# A minibinder against Paulinella shikimate kinase

The binder covers a surface of Paulinella shikimate kinase where an exposed strand runs beside helices. Nonpolar side chains and accessible backbone groups occupy the middle, with charged residues around the rim. The binder, a 70-residue helical miniprotein, lays its third helix across this surface.

Target sequence: MQIGQVSKRLQGLSIYMVGIMGSGKSTVGKPLARLLNYTFIDTDKVIEEVTNSKIAEIFRDHGESYFRQLEQEVLKEVSQRHSLVIATGGGIVTSIENWGVMRQGIIIWLDLSPSIIKMRLRMDAIERPLITETNLETRLQELMKNRRPLYAEADLHILPANDSPEKVAQQIIEALPGIIKTPL

Starting binder sequence: MSRRERRRLRRERLRREGYNRRVFRRKQRLFQDFEARNLESLSDEEFEEFQDVYQDLVILKLQRRFGPLR

This is the structural model for those sequences.
């Protein structure tokens, strides 16, 4: 199916990218939005711009509960517009209210292998001396264990492997017709 | 100054200064101008500008409610 046909068949349904940190939601989401002529937005980036604070600082200074409330409000705001590709935070799937919003569109799980995620996060953590290989691996394993059942409720399960963001975006385009054949 | 550099400075200003009604209304008009066009016809550069305008509107609207935490 041609890209233009897929975009028309979507009829303005927004696409929510879910997955653990380091899975490539924004790097894949941007080229996907361009292919669909959709608007791209990253909810974590919006949170940081609105608050003038990094996500880690918000967690440290205001707590997780405050961050989850803010995340929910940002998601509600961005969902007011259709025809979006929305990259979400890794924990967005832990709120029932967020699922109520995302299920109005198409939910795509980017399931990048733990070894690749670990490698990508280790490269970013070179300047974070309190993060050890054991600490990162243990935290990643626990996050994956607890969140995999939630991510699995997504409409589309994508395995990016080592493919480029553009190639993964094309993989998504090719898979979309299979899940939008029977509109509700 | 390049378009990329202007975008970076603009976003930094939004973070620092927060909600401004005049800025918000200007962004709304720009967004409406883009919406009146066929998005498929936009160059890649124009499409990036459209994305920036939309993102700025979302940020400004939420800044009105939340604002900086410091």
């Amino acid at each position: 199916m041609q890209i233009g046909q897929v975009s028309k068949r979507l009829q303005g349904l927004s696409i929510y990218m879910v997955g653990i940190m380091g899975s490539g939601k924004s790097t894949v989401g941007k080229p996907l939005a361009r292919l669909l002529n959709y608007t791209f937005i990253d909810t974590d980036k919006v949170i940081e711009e609105v608050t003038n604070s990094k996500i880690a600082e918000i967690f440290r200074d205001h707590g997780e509960s405050y961050f989850r409330q803010l995340e929910q409000e940002v998601l509600k705001e961005v969902s007011q517009r259709h025809s979006l590709v929305i990259a979400t935070g890794g924990g967005i799937v832990t709120s029932i209210e967020n699922w109520g919003v995302m299920r109005q569109g198409i939910i795509i799980w980017l399931d990048l292998s733990p070894s690749i995620i670990k490698m990508r996060l280790r490269m970013d953590a070179i300047e974070r001396p309190l993060i050890t290989e054991t600490n990162l691996e243990t935290r990643l394993q626990e996050l994956m264990k607890n969140r995999r059942p939630l991510y699995a409720e997504a409409d589309l399960h994508i395995l990016p492997a080592n493919d480029s963001p553009e190639k993964v975006a094309q993989q998504i385009i090719e898979a979309l017709p299979g899940i939008i054949k029977t509109p509700l | 100054m390049s378009r990329r550099e202007r975008r970076r400075l603009r976003r930094e200003r939004l973070r620092r200064e927060g909600y401004n009604r005049r800025v918000f209304r200007r962004k709304q008009r720009l967004f409406q101008d883009f919406e009146a066009r066929n998005l498929e016809s936009l160059s890649d550069e124009e499409f990036e500008e459209f994305q920036d305008v939309y993102q700025d509107l979302v940020i400004l609207k939420l800044q009105r409610r939340f604002g900086p935490l410091r």

All structures and binding effects here are computed rather than measured, and they may be mistaken. Each variant is made from, and compared with, the best design so far, called the template. Edits always refer to binder residues.

## Q55F

Q55F is predicted to strengthen binding. In the binder's third helix, Q55 hydrogen-bonds to the backbone of target F40 and rests against I41. Phenylalanine gives up that bond but reaches the target's K45, V46 and E49 as well as I41, while binder V58 and I59 also settle against V46. Burying more nonpolar surface probably outweighs the lost bond and some contacts lost near the binder's C-terminus. This variant becomes the template.

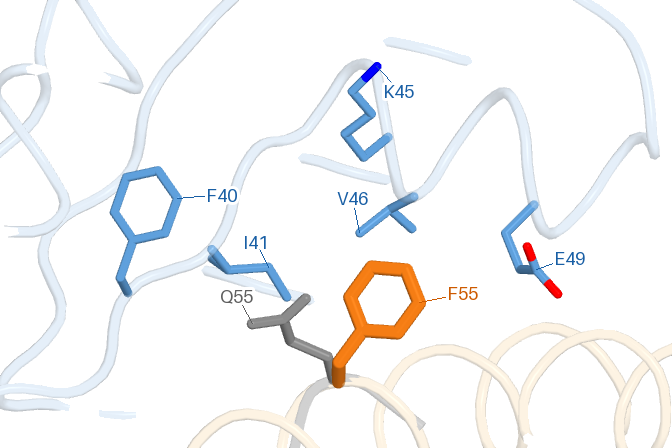
Q55F beside target F40, I41, K45, V46 and E49, with the old side chain gray, the new one orange and target residues blue. Only one of the repeated predictions is pictured each time, with dashes for its possible hydrogen bonds; the text goes by what most predictions agree on, which may be fewer bonds.

## R11H/E40D/F55M

Together, R11H/E40D/F55M are predicted to destabilize the complex severely. Binder H11, in the first helix, gains a hydrogen bond to target E49, and D40, in a loop, gains one to target N37. However, M55 touches only V46 of the target patch that phenylalanine covered, and binder V58 and I59 lose nonpolar contacts. Poorer central packing is a plausible cause, though no edit is isolated. The template stays.

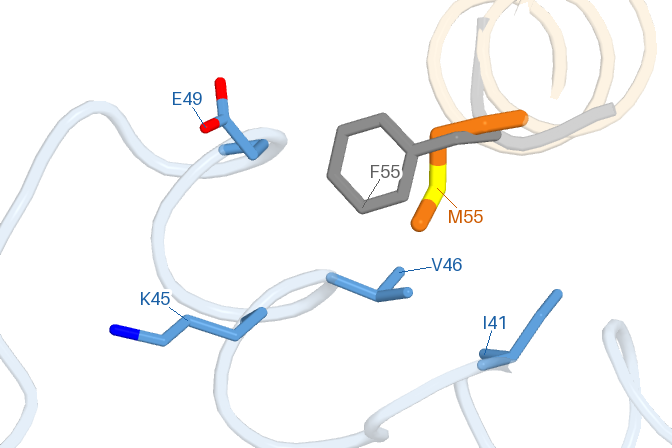
F55M with target I41, K45, V46 and E49.

## R70S

R70S leaves predicted binding essentially unchanged. The binder's terminal arginine only grazes target T51, and serine makes no lasting contact, so this side chain seems to contribute little. The edit is not kept.

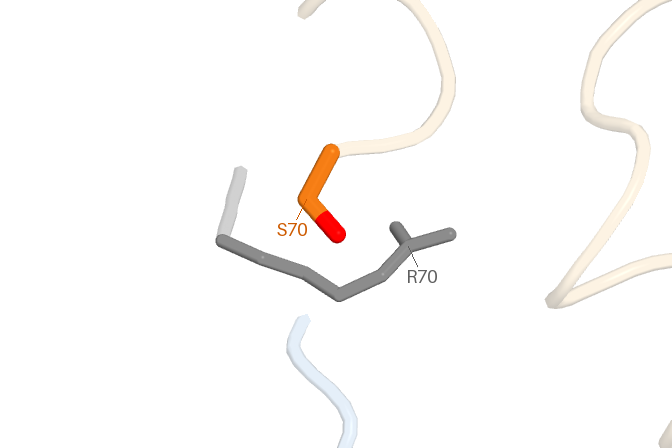
R70S, with the old binder overlaid on the new pose and no target residue near enough to draw.

## F47Y

The prediction puts F47Y ahead. Early in the binder's third helix, F47 lies against target R34 and N37. Tyrosine keeps the R34 contact, loses N37 and hydrogen-bonds to the backbone of target Y38; binder F50 also meets target T39. The added hydroxyl likely helps by pairing with an exposed backbone group while the ring goes on packing. Y47 joins the template.

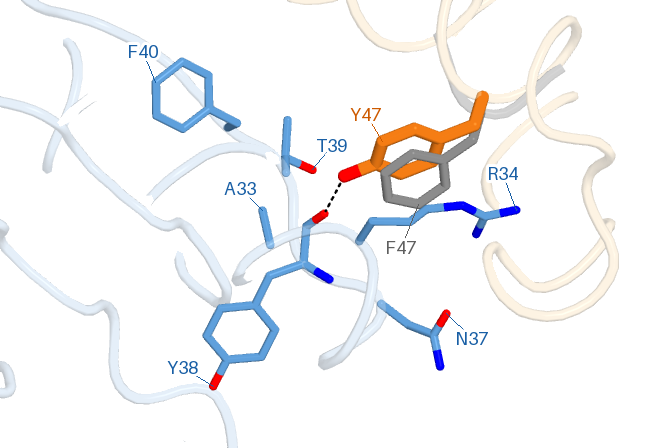
F47Y with target A33, R34, N37, Y38, T39 and F40.

## E12R/F50T/Y54F

The combination E12R/F50T/Y54F is predicted to weaken binding. Binder position 12, in the first helix, has no stable contact before or after. In the third helix, F54 keeps tyrosine's target partners, T39, I41, R81 and L84, but the small T50 no longer reaches target T39. Binder Q51 also loses its packing against target F40. Thinner coverage of the strand may explain the decline, and the variant is dropped.

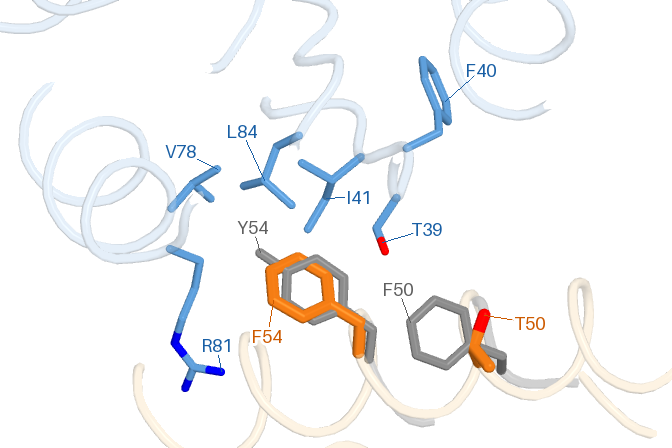
Y54F and F50T with target T39, F40, I41, V78, R81 and L84.

## R15E/V58K/L69F

R15E/V58K/L69F is predicted to impair binding sharply. In the template, binder R15 forms a salt bridge with target E49 and a hydrogen bond with N52, V58 sits against target I41 and V46, and L69 brushes target V50, T51 and Y66. The variant cannot be placed reliably, so its contacts are unknown. Glutamate facing glutamate, or lysine on a nonpolar patch, could each be costly, and a role for F69 cannot be excluded. None is kept.

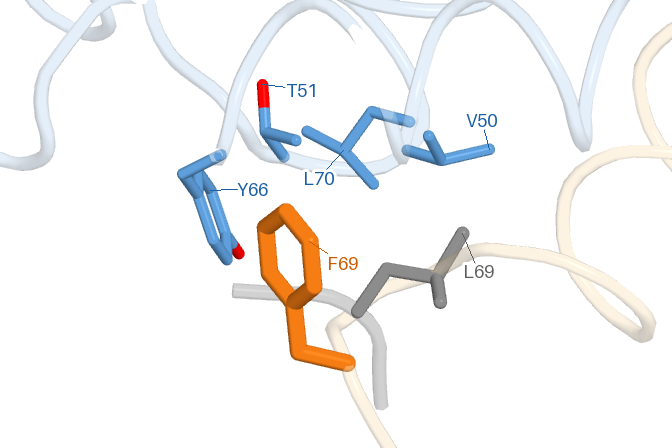
L69F, with the variant overlaid on the earlier pose, near target V50, T51, Y66 and L70.

## Y54F

On its own, Y54F makes no appreciable difference to predicted binding. Either ring contacts target T39, I41, R81 and L84, so the hydroxyl appears dispensable here, unlike at binder position 47. This suggests that the earlier E12R/F50T/Y54F decline involves one or both of the other edits. The template retains Y54.

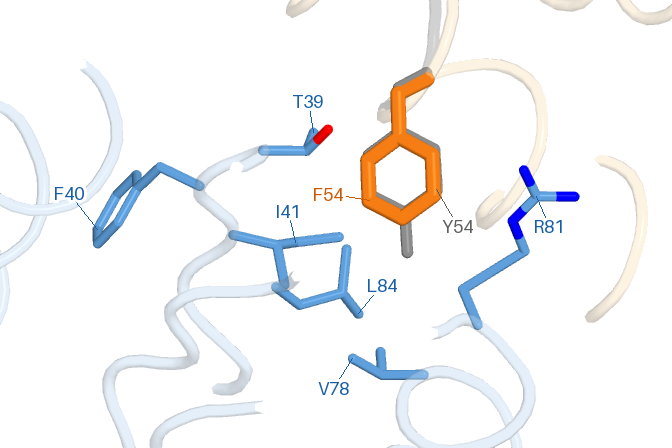
Y54F with target T39, F40, I41, V78, R81 and L84.

## N38G/Y54F

Pairing N38G with Y54F is predicted to boost binding. Binder position 38, in the loop before the third helix, holds no target contact with either side chain, and F54 keeps the same partners. Binder E35 loses its salt bridge to target R81, E40 slips from target N37, and K61 approaches the like charge of R81. These contacts do not explain the gain. Since Y54F alone is neutral, glycine is implicated, alone or in combination, perhaps by easing the loop's turn. Both edits are carried forward.

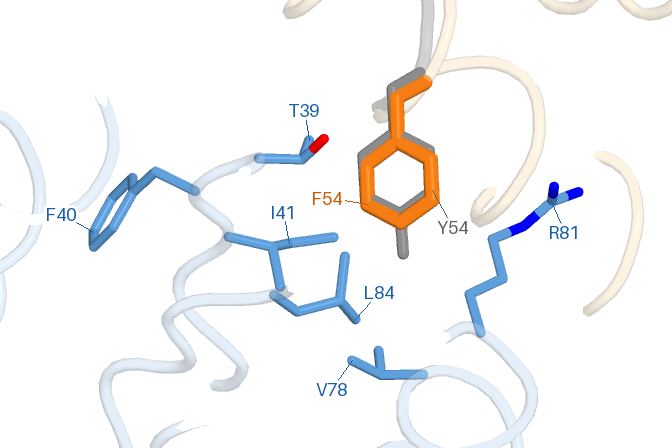
Y54F in this variant, with target T39, F40, I41, V78, R81 and L84.

## E40L

With E40L, the design comes out behind in the prediction. The binder's loop glutamate barely reaches target N37, whereas leucine packs against it. A closer contact need not help: a greasy side chain may be a poor match for this polar rim. E40 stays.

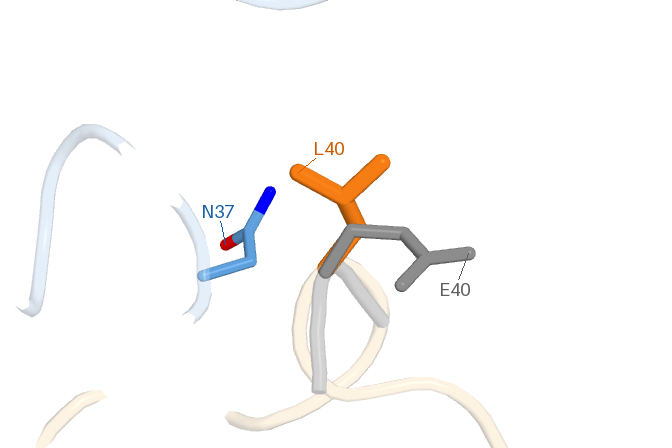
E40L beside target N37.

## R6L/R21P/F31K

R6L/R21P/F31K is predicted to stabilize the complex. Binder positions 6 and 21, in the first and second helices, have no persistent target contact before or after. F31K removes a ring from target R81, while binder E40 regains target N37. The contacts offer no clear explanation; an effect on the binder's own fold is possible, and no single edit can be credited. All three enter the template.

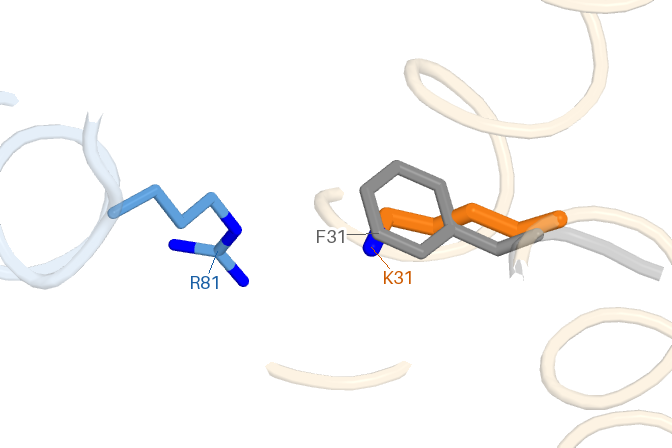
F31K near target R81.

## L39Q/E40D/V58M

Predicted binding is greatly diminished by L39Q/E40D/V58M. In the binder's loop, Q39 still touches target N37 but loses the backbone hydrogen bond that L39 makes to target R34, and D40 only skims N37. M58 contacts target V78 and R81 instead of I41 and V46, while binder R11 and R15 let go of target E49. Methionine may be too long for the valine's niche, though the loop edits could share the blame. The variant is discarded.

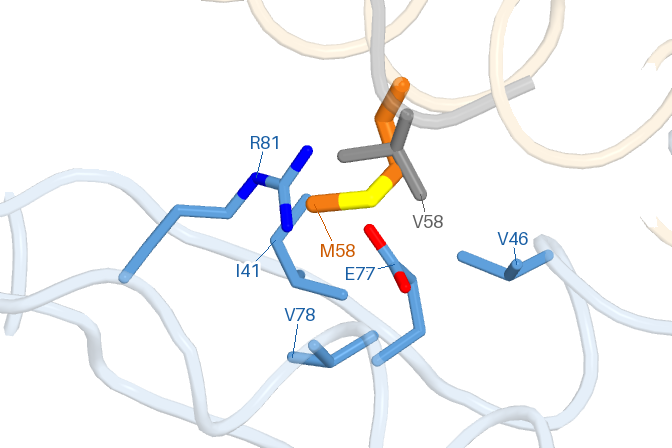
V58M with target I41, V46, E77, V78 and R81.

## E40S

For E40S, the prediction is about level with the template. Binder E40 lies against target N37, whereas serine makes only glancing contact with R34 and N37. Read alongside E40L, this suggests that polarity matters more here than charge or close packing. The template is unchanged.

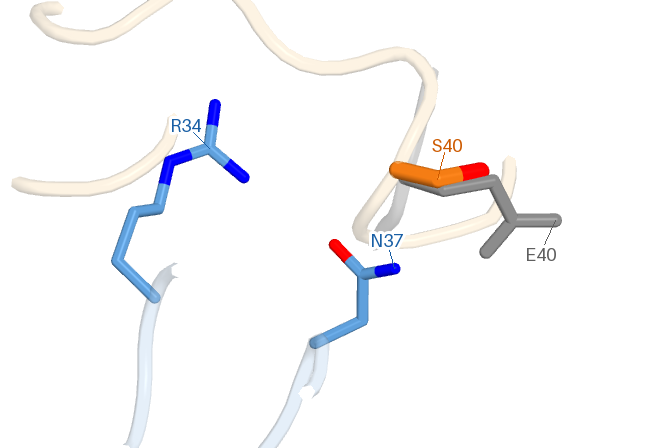
E40S with target R34 and N37.

## Q51R/L69D

Q51R/L69D comes out far behind in the prediction. Binder Q51, in the third helix, touches target T39 and F40 and hydrogen-bonds to the F40 backbone; arginine keeps only T39. D69 loses leucine's faint contacts with target V50 and T51. The whole binder shifts, breaking its R15 salt bridge to target E49 and its L39 backbone bond to target R34. Glutamine may hold the helix in register, although D69 could also contribute. Neither edit is adopted.

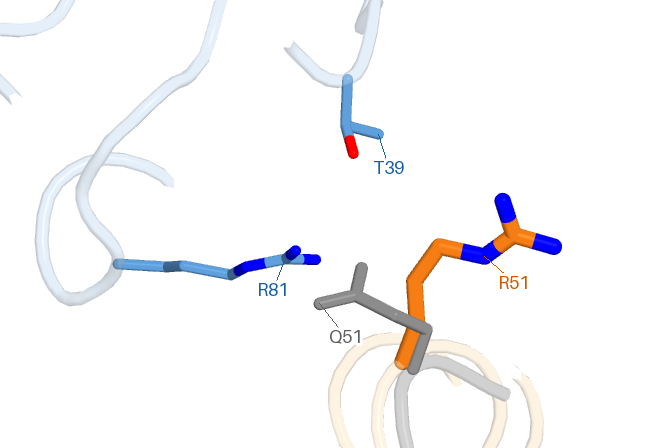
Q51R, with the old binder overlaid on the new pose, near target T39 and R81.

## K61R

K61R is predicted to have little effect on binding. Binder K61, late in the third helix, forms a salt bridge with target E77 but lies near the positive R81. Arginine scarcely touches either, so losing attraction and repulsion together may roughly balance. Lysine is retained.

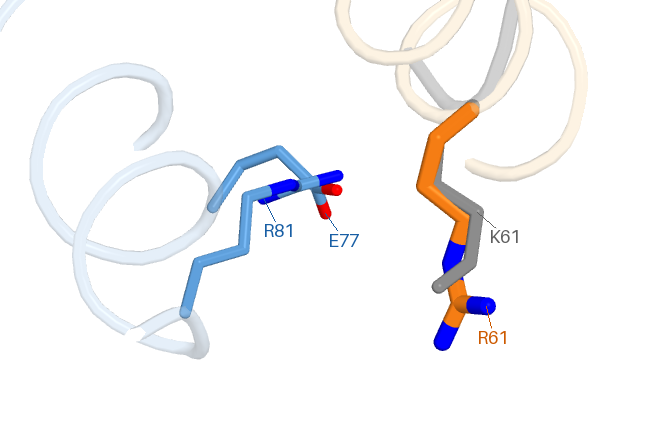
K61R with target E77 and R81.

## L62H

L62H is predicted to weaken binding drastically. Binder L62, in the third helix, nestles against target V50 and E77; with histidine, no dependable pose emerges. A flat, polar ring probably cannot replace leucine's nonpolar fit between these target helices. The template keeps L62.

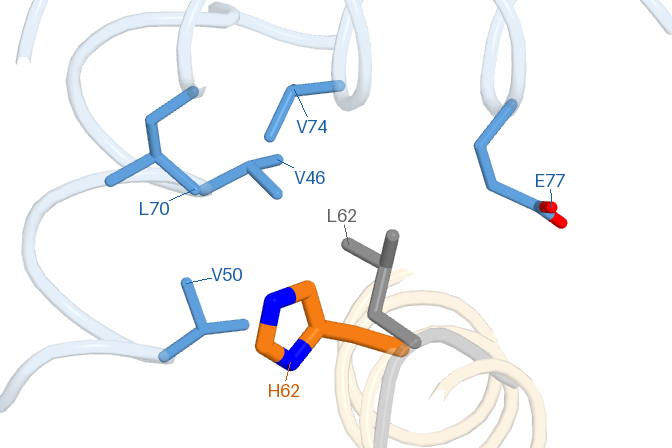
L62H, with the variant overlaid on the earlier pose, near target V46, V50, L70, V74 and E77.

## The resulting design

The best design carries R6L/R21P/F31K/N38G/F47Y/Y54F/Q55F. It is predicted to bind far better than the starting binder, and its interface is modelled with confidence.

Final binder sequence: MSRRELRRLRRERLRREGYNPRVFRRKQRLKQDFEARGLESLSDEEYEEFQDVFFDLVILKLQRRFGPLR

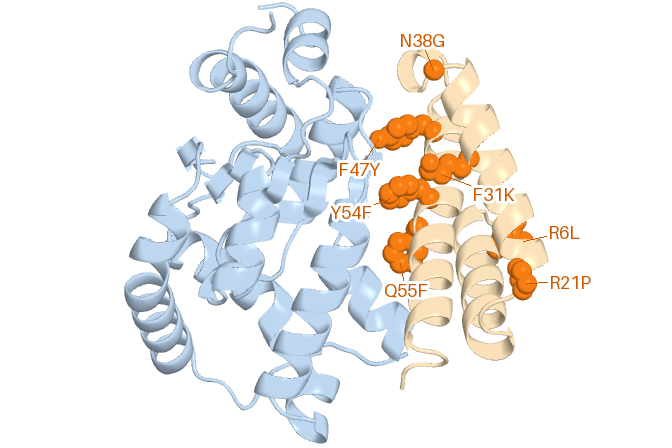
The final complex, with the target pale blue, the binder pale orange and side chains that differ from the start as orange spheres.

## What this target wants

The predictions favor a nonpolar helix face over the target's I41, V46, V50 and L84. On the binder, that means phenylalanine at 55, either phenylalanine or tyrosine at 54, and leucine at 62. Compact V58 and aromatic F50 also seem worth keeping, though they are changed only alongside other edits.

Around this core, the models favor polar groups that meet the target's exposed backbone: binder Y47 at target Y38 and, less certainly, Q51 at target F40. Opposite charges line the modelled rim, with binder R15 facing target E49, D44 facing R34, and K61 and R65 facing E77, R65 also reaching E73. Glycine appears to suit binder loop position 38.

The predictions argue against histidine at binder position 62 and leucine at 40. More tentatively, they disfavor long or charged side chains at 58, reversing the charge at 15, and trading central packing for hydrogen bonds at the rim.